A tryptophan on a loop is the landmark of this site on the Mth938 domain-containing protein, which also features several lysines, arginines and histidines and the cysteine that ends the chain shown.

The target sequence: MDKVSPKILSVSWGHLEVDGLGTGKDFRLFPGGGRAWDWSETGTRHKPGIQPADVEELISHGATTVVLSQGMDMKLHVDQATLKFLQNRGITTHVAETRQAVTIYNTLAENTPVGGLFHSTC

The starting design, a 90-residue helical minibinder: QKKKKFRKELRKFVKKMKKAKNPDEEHYYFEQFAIAMGFDLDDDEADAYDSLSIEFIEIKRNKGKKLSDEEFVEAYEKIFREYFHYYLLN

Folding the sequences together gives this model.
Amino acid sequence: MDKVSPKILSVSWGHLEVDGLGTGKDFRLFPGGGRAWDWSETGTRHKPGIQPADVEELISHGATTVVLSQGMDMKLHVDQATLKFLQNRGITTHVAETRQAVTIYNTLAENTPVGGLFHSTC
Amino acid sequence: QKKKKFRKELRKFVKKMKKAKNPDEEHYYFEQFAIAMGFDLDDDEADAYDSLSIEFIEIKRNKGKKLSDEEFVEAYEKIFREYFHYYLLN
């Protein structure tokens, strides 16, 4: 019942380490798990950015709060359609530069069903 | 002429990248290279630029001790041409 969102253990340029999931450049994380975030699955690009399709898996795994990283150079946008999609579903959303996004996510993961999309390059 | 400027800046970048002690220094030196070359990271080139940056880092981590500075320059130029060959025309 109580699915735990995995903690991000470290973040640096081009490198995320996630507890129980290993390392990678980009991750999608949600209550109970996560996986590498492959932008080709949904066709995501830096602009217009994160799409509704990118966040659907987070919600389907029970996230009531979502953290969206903008990259370490803040070049990853969040499509307005995505913000509206989350708002319409009552999902609390945080958008931040990647290091800050990791801090927000890890704090929320202690006691909240949080999901997130993490991009560790630009 | 863009090709001469490119190779000059790439040689500077290679020297700095080989001496970088951590990922934050690698990121900083890559940003300096991008600024010198005039990349606009807010346009459609951002996706290709992101891929290019990772390939540069991977060459350092996989082959860094085995390559001379000029061998790095050749490898990085080859990768750059795969993503931005029109930038180097002329």
């Amino acid at each position: 019942m109580d699915k735990v969102s995995p903690k991000i253990l470290s973040v640096s340029w081009g490198h995320l380490e996630v507890d129980g999931l290993g390392t990678g450049k980009d991750f999608r994380l949600f209550p109970g798990g996560g996986r590498a975030w492959d932008w080709s699955e949904t066709g995501t690009r830096h602009k217009p950015g994160i799409q509704p399709a990118d966040v659907e898996e987070l919600i389907s795994h029970g996230a009531t709060t979502v953290v969206l990283s903008q990259g370490m150079d803040m070049k990853l946008h969040v499509d307005q359609a995505t913000l509206k999609f989350l708002q319409n579903r009552g999902i609390t959303t945080h958008v931040a530069e990647t290091r800050q996004a990791v801090t927000i996510y890890n704090t929320l993961a202690e006691n909240t069903p949080v999901g997130g999309l993490f991009h560790s390059t630009c | 002429q863009k090709k001469k400027k490119f190779r000059k800046e790439l040689r500077k970048f290679v020297k700095k990248m080989k001496k970088a002690k951590n990922p934050d220094e690698e990121h900083y030196y890559f940003e300096q290279f991008a600024i010198a070359m005039g990349f606009d990271l807010d346009d459609d080139e951002a996706d290709a630029y992101d891929s290019l940056s990772i390939e540069f880092i991977e060459i350092k981590r996989n082959k860094g001790k085995k390559l001379s500075d000029e061998e790095f320059v050749e490898a990085y130029e080859k990768i750059f041409r795969e993503y931005f060959h029109y930038y180097l025309l002329n």

All structures here are computed, and each change in binding is a prediction model's judgement of the interface, not a measurement.

Initially, the binder's second helix meets target Ser12, Trp13, Asp73 and Arg99, the following loop touches target Lys75, and the third helix lies along target Lys25, Arg45, His46, Thr121 and Cys122. Each step mutates the best binder so far, called the reference.

Step 1 changes Pro23 to Ser and Leu41 to Asn, and the binder is predicted to bind more tightly. Where proline rested on target Ser12, serine hydrogen-bonds to the backbone of Trp13. In the binder's loop, Asn41 still lies against target Lys75 and adds a backbone hydrogen bond to it, while binder Asp47 gains a salt bridge with target Arg45. Either mutation could be responsible, and both are kept.

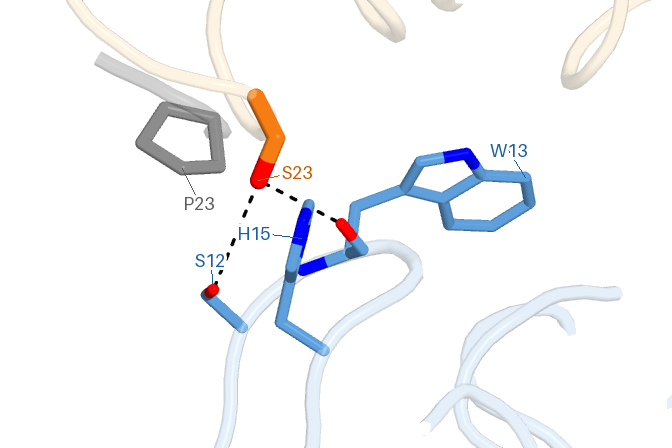
Pro23 to Ser near target Ser12, Trp13 and His15, with the old side chain gray, the new one orange and target residues blue. Only one of the repeated predictions is pictured each time, with dashes for its possible hydrogen bonds; the discussion ignores those that don't recur across predictions.

Step 2, Asn41 to Lys with Asp43 to Glu, leaves predicted binding about the same. The lysine pairs with target Asp73 but gives up the hydrogen bond to Lys75. The glutamate, in the third helix, still bonds to target His77 but loses the salt bridge to Lys47. Gains and losses may cancel, and the reference stands.

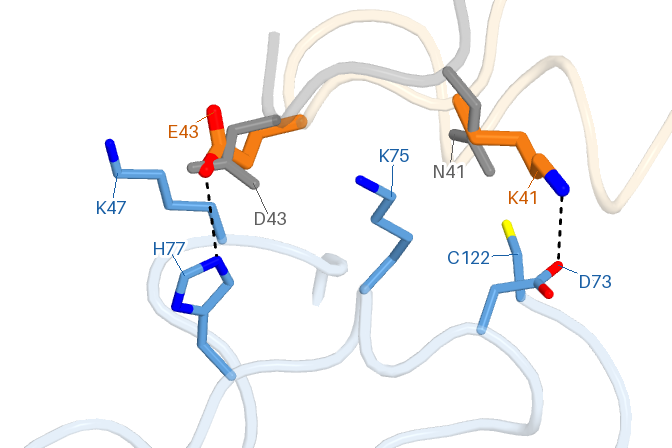
Asn41 to Lys and Asp43 to Glu, with target Lys47, Asp73, Lys75 and His77.

With His27 to Tyr and Ile54 to Tyr in step 3, the modelled interaction gets stronger. Tyr27 preserves histidine's contact with target Trp13 and its hydrogen bond to Asp73, and also reaches Cys122. Tyr54 covers target Gly14 as well as Lys25 and Thr121. The larger rings probably fill the interface better, and the pair enters the reference.

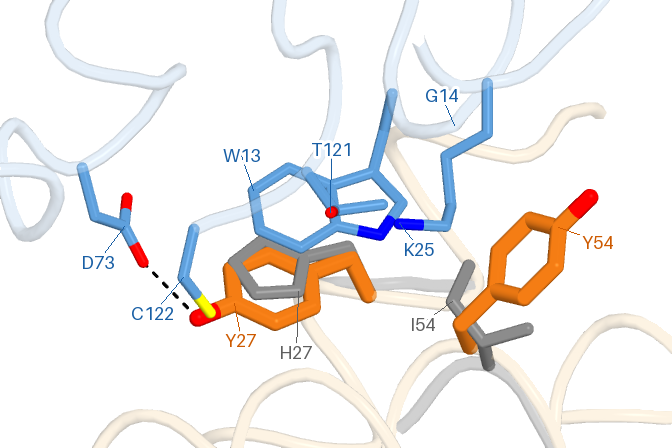
His27 to Tyr and Ile54 to Tyr among target Trp13, Gly14, Lys25, Asp73, Thr121 and Cys122.

Step 4 combines Glu31 to Val, Asp43 to Glu and Tyr49 to Leu, and the variant is predicted to bind far more weakly. Valine removes a negative charge near target Asp73, but Glu43 lacks aspartate's salt bridge to target Lys75, and Leu49 loses tyrosine's contact with target Cys122. Since Glu43 was tolerated in step 2, the missing ring is a reasonable suspect.

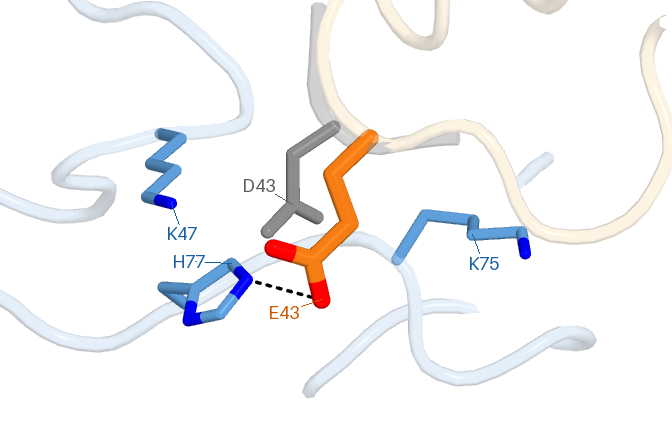
Asp43 to Glu beside target Lys47, Lys75 and His77.

The modelled interaction gets much weaker in step 5, where Ser23 goes to Asp, Asp47 to Thr and Tyr54 to Trp. The binder cannot be placed reliably, so only the old contacts offer clues. Threonine cannot reproduce Asp47's salt bridge to target Arg45, and tryptophan may be too bulky beside target Gly14.

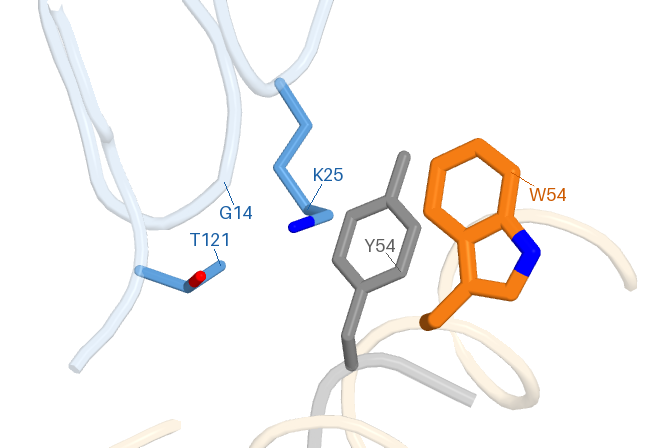
Tyr54 to Trp, laid onto the earlier design's pose, near target Gly14, Lys25 and Thr121.

In step 6, Ser23 to Lys, Tyr27 to Ser and Asp50 to Met give a design predicted to bind much more weakly, with its position uncertain. Asp50 had a salt bridge to target Lys25 and hydrogen bonds to Thr121 and the Cys122 backbone, a network methionine is ill equipped to replace. Serine also lacks the ring that lay against target Trp13.

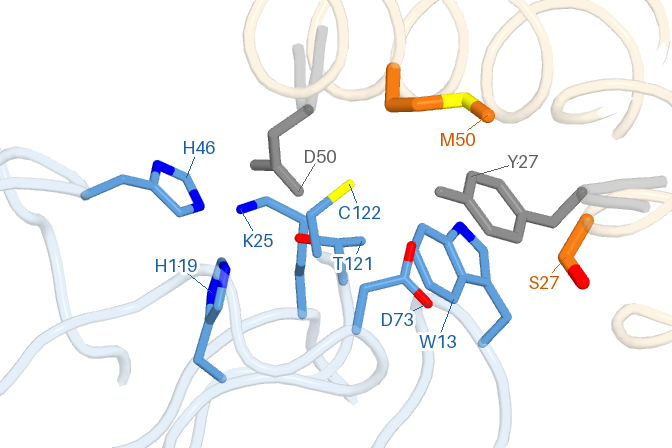
Asp50 to Met and Tyr27 to Ser, overlaid on the earlier pose, with target Trp13, Lys25, Asp73, Thr121 and Cys122.

Step 7 takes Asn41 to Asp and His85 to Gly, and the modelled interaction weakens. Asp41 trades the backbone hydrogen bond to target Lys75 for a salt bridge, but sits near the like charge of Asp73, and binder Asp43 loses its own bridge to that lysine. Gly85, which has no steady target contact, might also loosen the fourth helix.

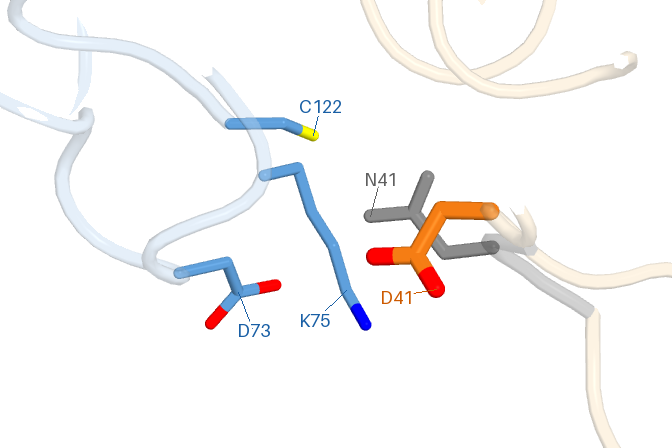
Asn41 to Asp with target Asp73, Lys75 and Cys122.

Asp47 to Glu and Tyr54 to Thr, in step 8, make the modelled interaction far weaker. Glu47 keeps the hydrogen bonds to target His46 but not the salt bridge to Arg45, and the small threonine only grazes the target. Binder Asp50 also shifts its bonds from target Lys25 and Cys122 to His46 and His119.

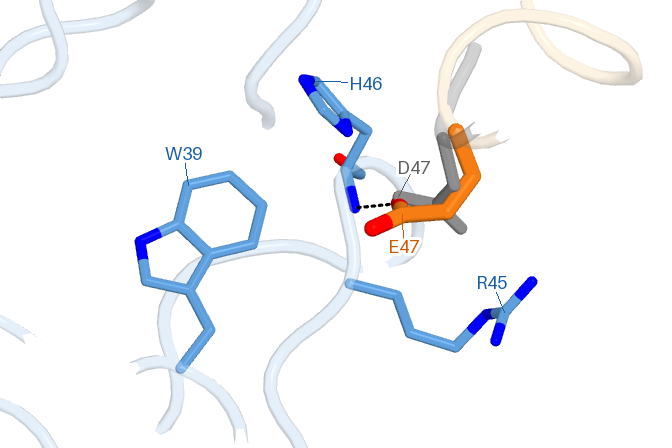
Asp47 to Glu near target Trp39, Arg45 and His46.

Step 9 pairs Asp47 to Glu with Tyr54 to Ile, and this too is predicted to bind far more weakly. No dependable arrangement emerges. Isoleucine occupied position 54 in earlier designs that did dock, which suggests that the extra length of Glu47 contributes.

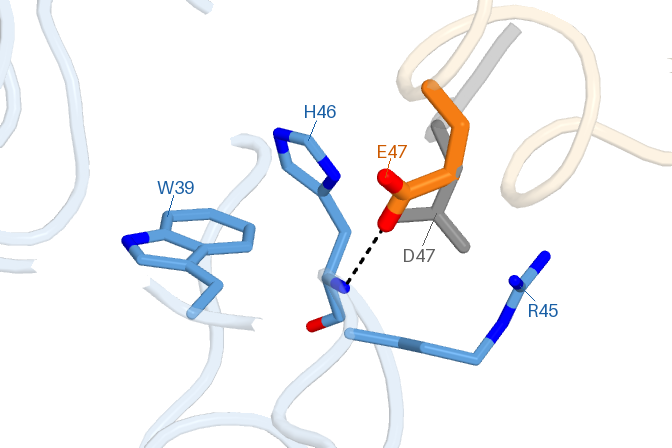
Asp47 to Glu, shown with target Trp39, Arg45 and His46.

Step 10 brings Ser23 to Ala, Asp42 to Ser and Arg61 to Ala, and the modelled interaction weakens sharply, leaving no trustworthy placement. Asp42 and Arg61 only brushed target Lys75 and His15, respectively. Losing serine's hydrogen bond to target Trp13 is a plausible cause, though it is not isolated.

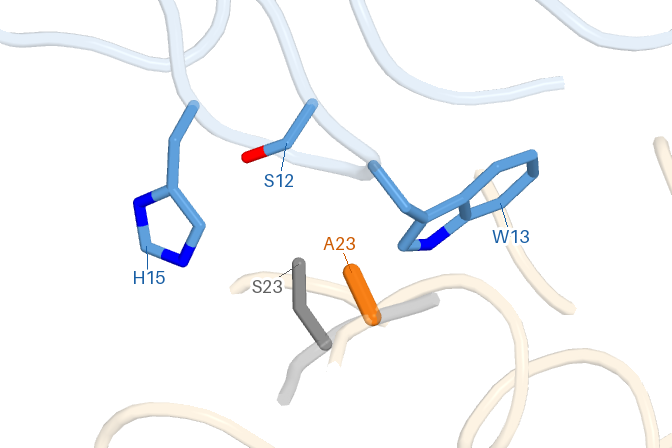
Ser23 to Ala, superimposed on the earlier pose, beside target Ser12, Trp13 and His15.

After Asp47 to Phe, Tyr49 to Gln and Glu58 to Arg in step 11, the binder is predicted to bind much more weakly. Its docking is unresolved, but phenylalanine cannot supply aspartate's polar bonds to target Arg45 and His46, and glutamine removes the ring that met Cys122.

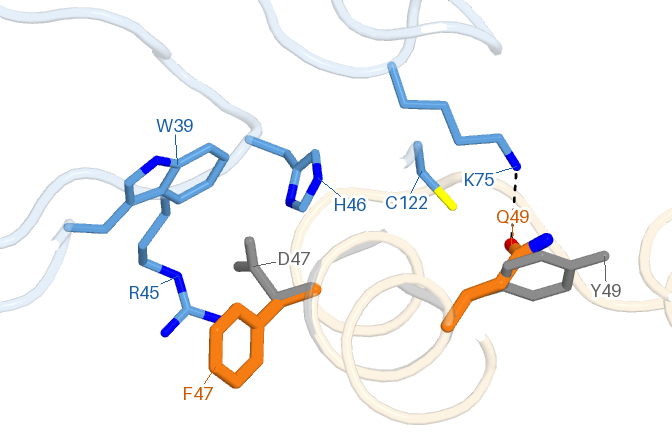
Asp47 to Phe and Tyr49 to Gln, with target Trp39, Arg45, His46, Lys75 and Cys122.

Step 12 changes Asp24 to Asn and Tyr54 to Val, giving a far weaker modelled interaction. Neutral Asn24 loses both the salt bridge to target Arg99 and the hydrogen bond to the Trp13 backbone. Val54 reaches target Lys25 but no longer Gly14 or Thr121. Both losses may matter.

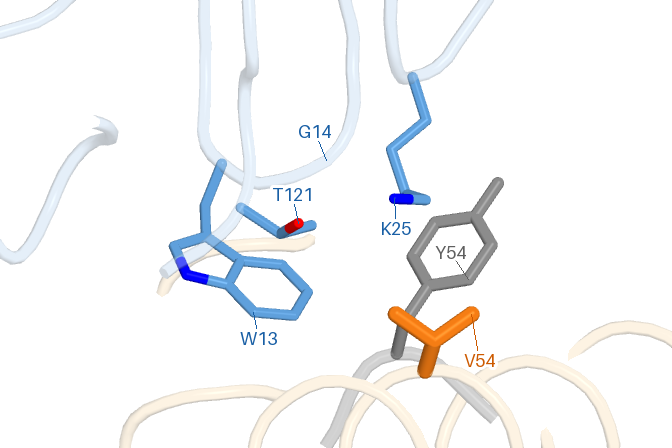
Tyr54 to Val near target Trp13, Gly14, Lys25 and Thr121.

Step 13 introduces Glu31 to Lys, Glu55 to Gln and Phe72 to Leu, and the result is predicted to bind more tightly. Lys31 hardly touches target Asp73, so relief of the glutamate's repulsion is likelier than a new bond. The other two positions make no steady target contact. Binder Asp50 adds hydrogen bonds to target His46 and His119. All three mutations carry forward.

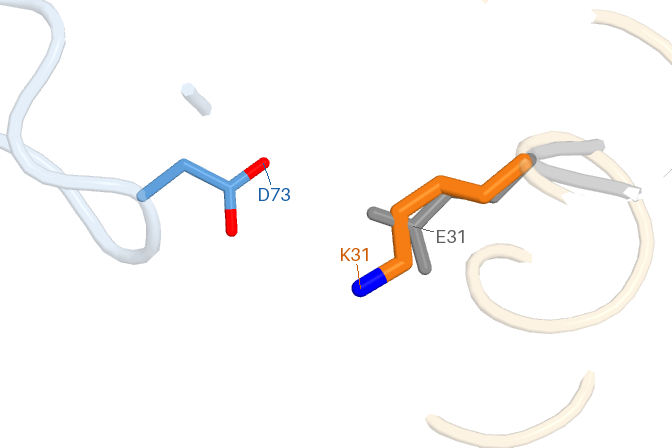
Glu31 to Lys and target Asp73.

In step 14, with Lys31 to Tyr, Ala46 to Ile and Tyr54 to Glu, the modelled interaction gets much weaker. Tyr31 finds no steady partner, Ile46 adds contact with target Cys122, and Glu54 retains only target Lys25. Binder Tyr27 leaves target Asp73, and binder Asp24 loses its bridge to target Arg99, suggesting that the second helix shifts.

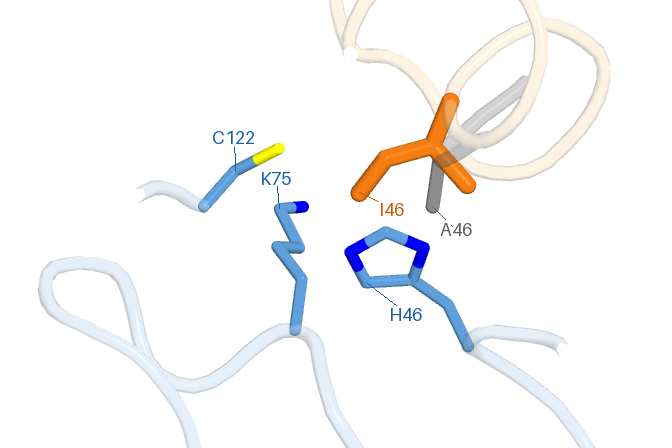
Ala46 to Ile among target His46, Lys75 and Cys122.

Step 15, Asn41 to Thr with Ser53 to Pro, is predicted to bind far more weakly. Thr41 keeps the backbone hydrogen bond to target Lys75 but no longer nestles against it. Pro53 meets target Trp13, yet proline tends to distort a helix. That could explain why binder Tyr49 loses target Cys122 and binder Asp50 loses its bond to target His46.

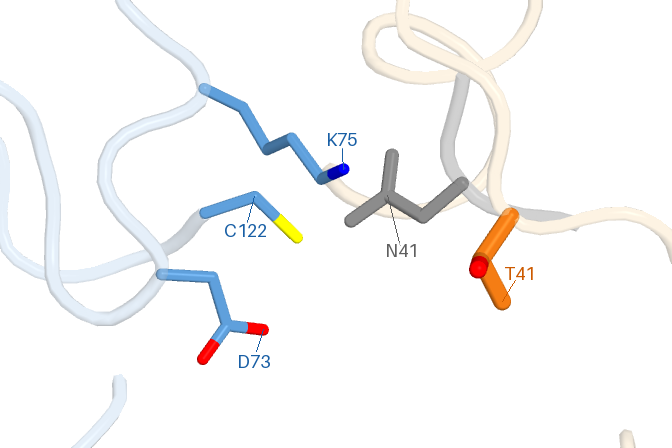
Asn41 to Thr beside target Asp73, Lys75 and Cys122.

Asp47 to Tyr, Ser53 to Thr and Tyr54 to Phe make up step 16, and the modelled interaction becomes far weaker, without a credible docked structure. The latter two mutations are conservative, so suspicion falls on removing the acid that bonded to target His46.

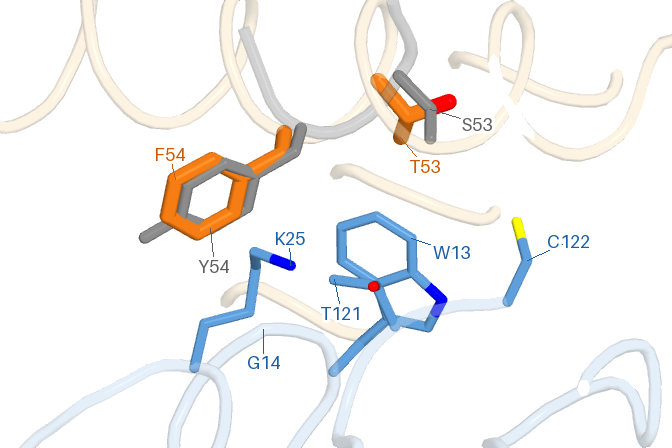
Tyr54 to Phe and Ser53 to Thr, with target Trp13, Gly14, Lys25, Thr121 and Cys122.

Step 17 changes Phe13 to Leu, Ile57 to Val and Phe84 to Met, and the binder is predicted to bind more tightly. Val57 rests on target Trp13 as isoleucine did, and the other two positions have no steady target contact. Binder Arg61 settles against target His15, while binder Asp50 loses its hydrogen bond to target His46. These contacts do not clearly explain the gain. All three mutations are kept.

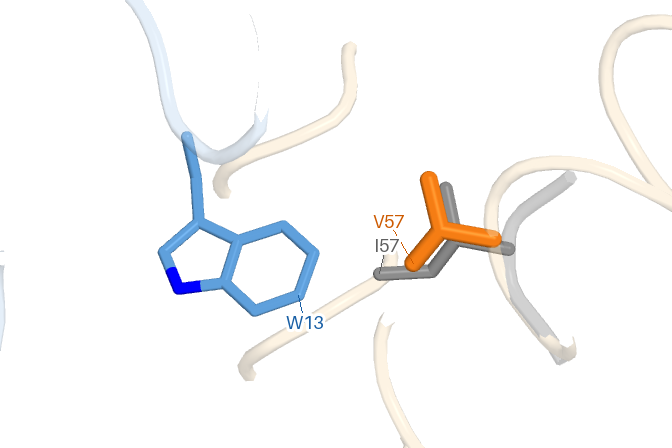
Ile57 to Val next to target Trp13.

That design is the best overall. It carries the mutations of steps 1, 3, 13 and 17 and is predicted to bind far more tightly than the start.

Its sequence: QKKKKFRKELRKLVKKMKKAKNSDEEYYYFKQFAIAMGFDNDDDEADAYDSLSYQFVEIKRNKGKKLSDEELVEAYEKIFREYMHYYLLN

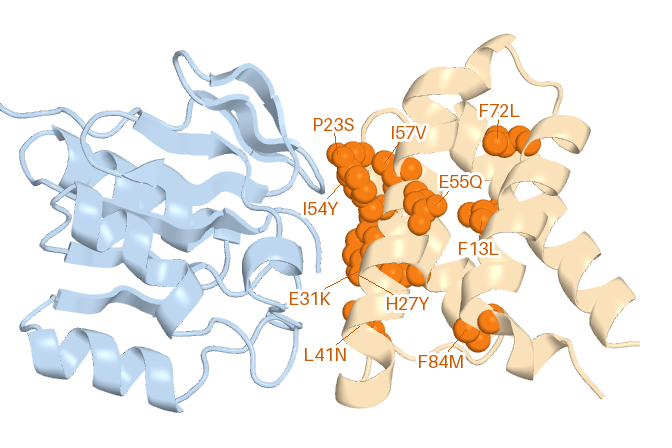
The whole final complex, with the target pale blue, the binder pale orange and side chains that differ from the start as orange spheres.

The predictions favor short acidic side chains facing the target's basic ones: binder Asp24 at Arg99, Asp43 at Lys47 and Lys75, Asp47 at Arg45 and His46, and Asp50 at Lys25 and the end of the target chain. They favor tyrosines at binder positions 27, 49 and 54, which together cover target Trp13, Gly14, Thr121 and Cys122. Small polar residues, Ser23 and Asn41, add hydrogen bonds from the binder.

They disfavor replacing Asp47, even with glutamate, shrinking Tyr54, putting proline in the third helix, and placing acids at binder positions 31 or 41, near target Asp73. Because every step changes several residues, each of these single-position preferences remains an inference.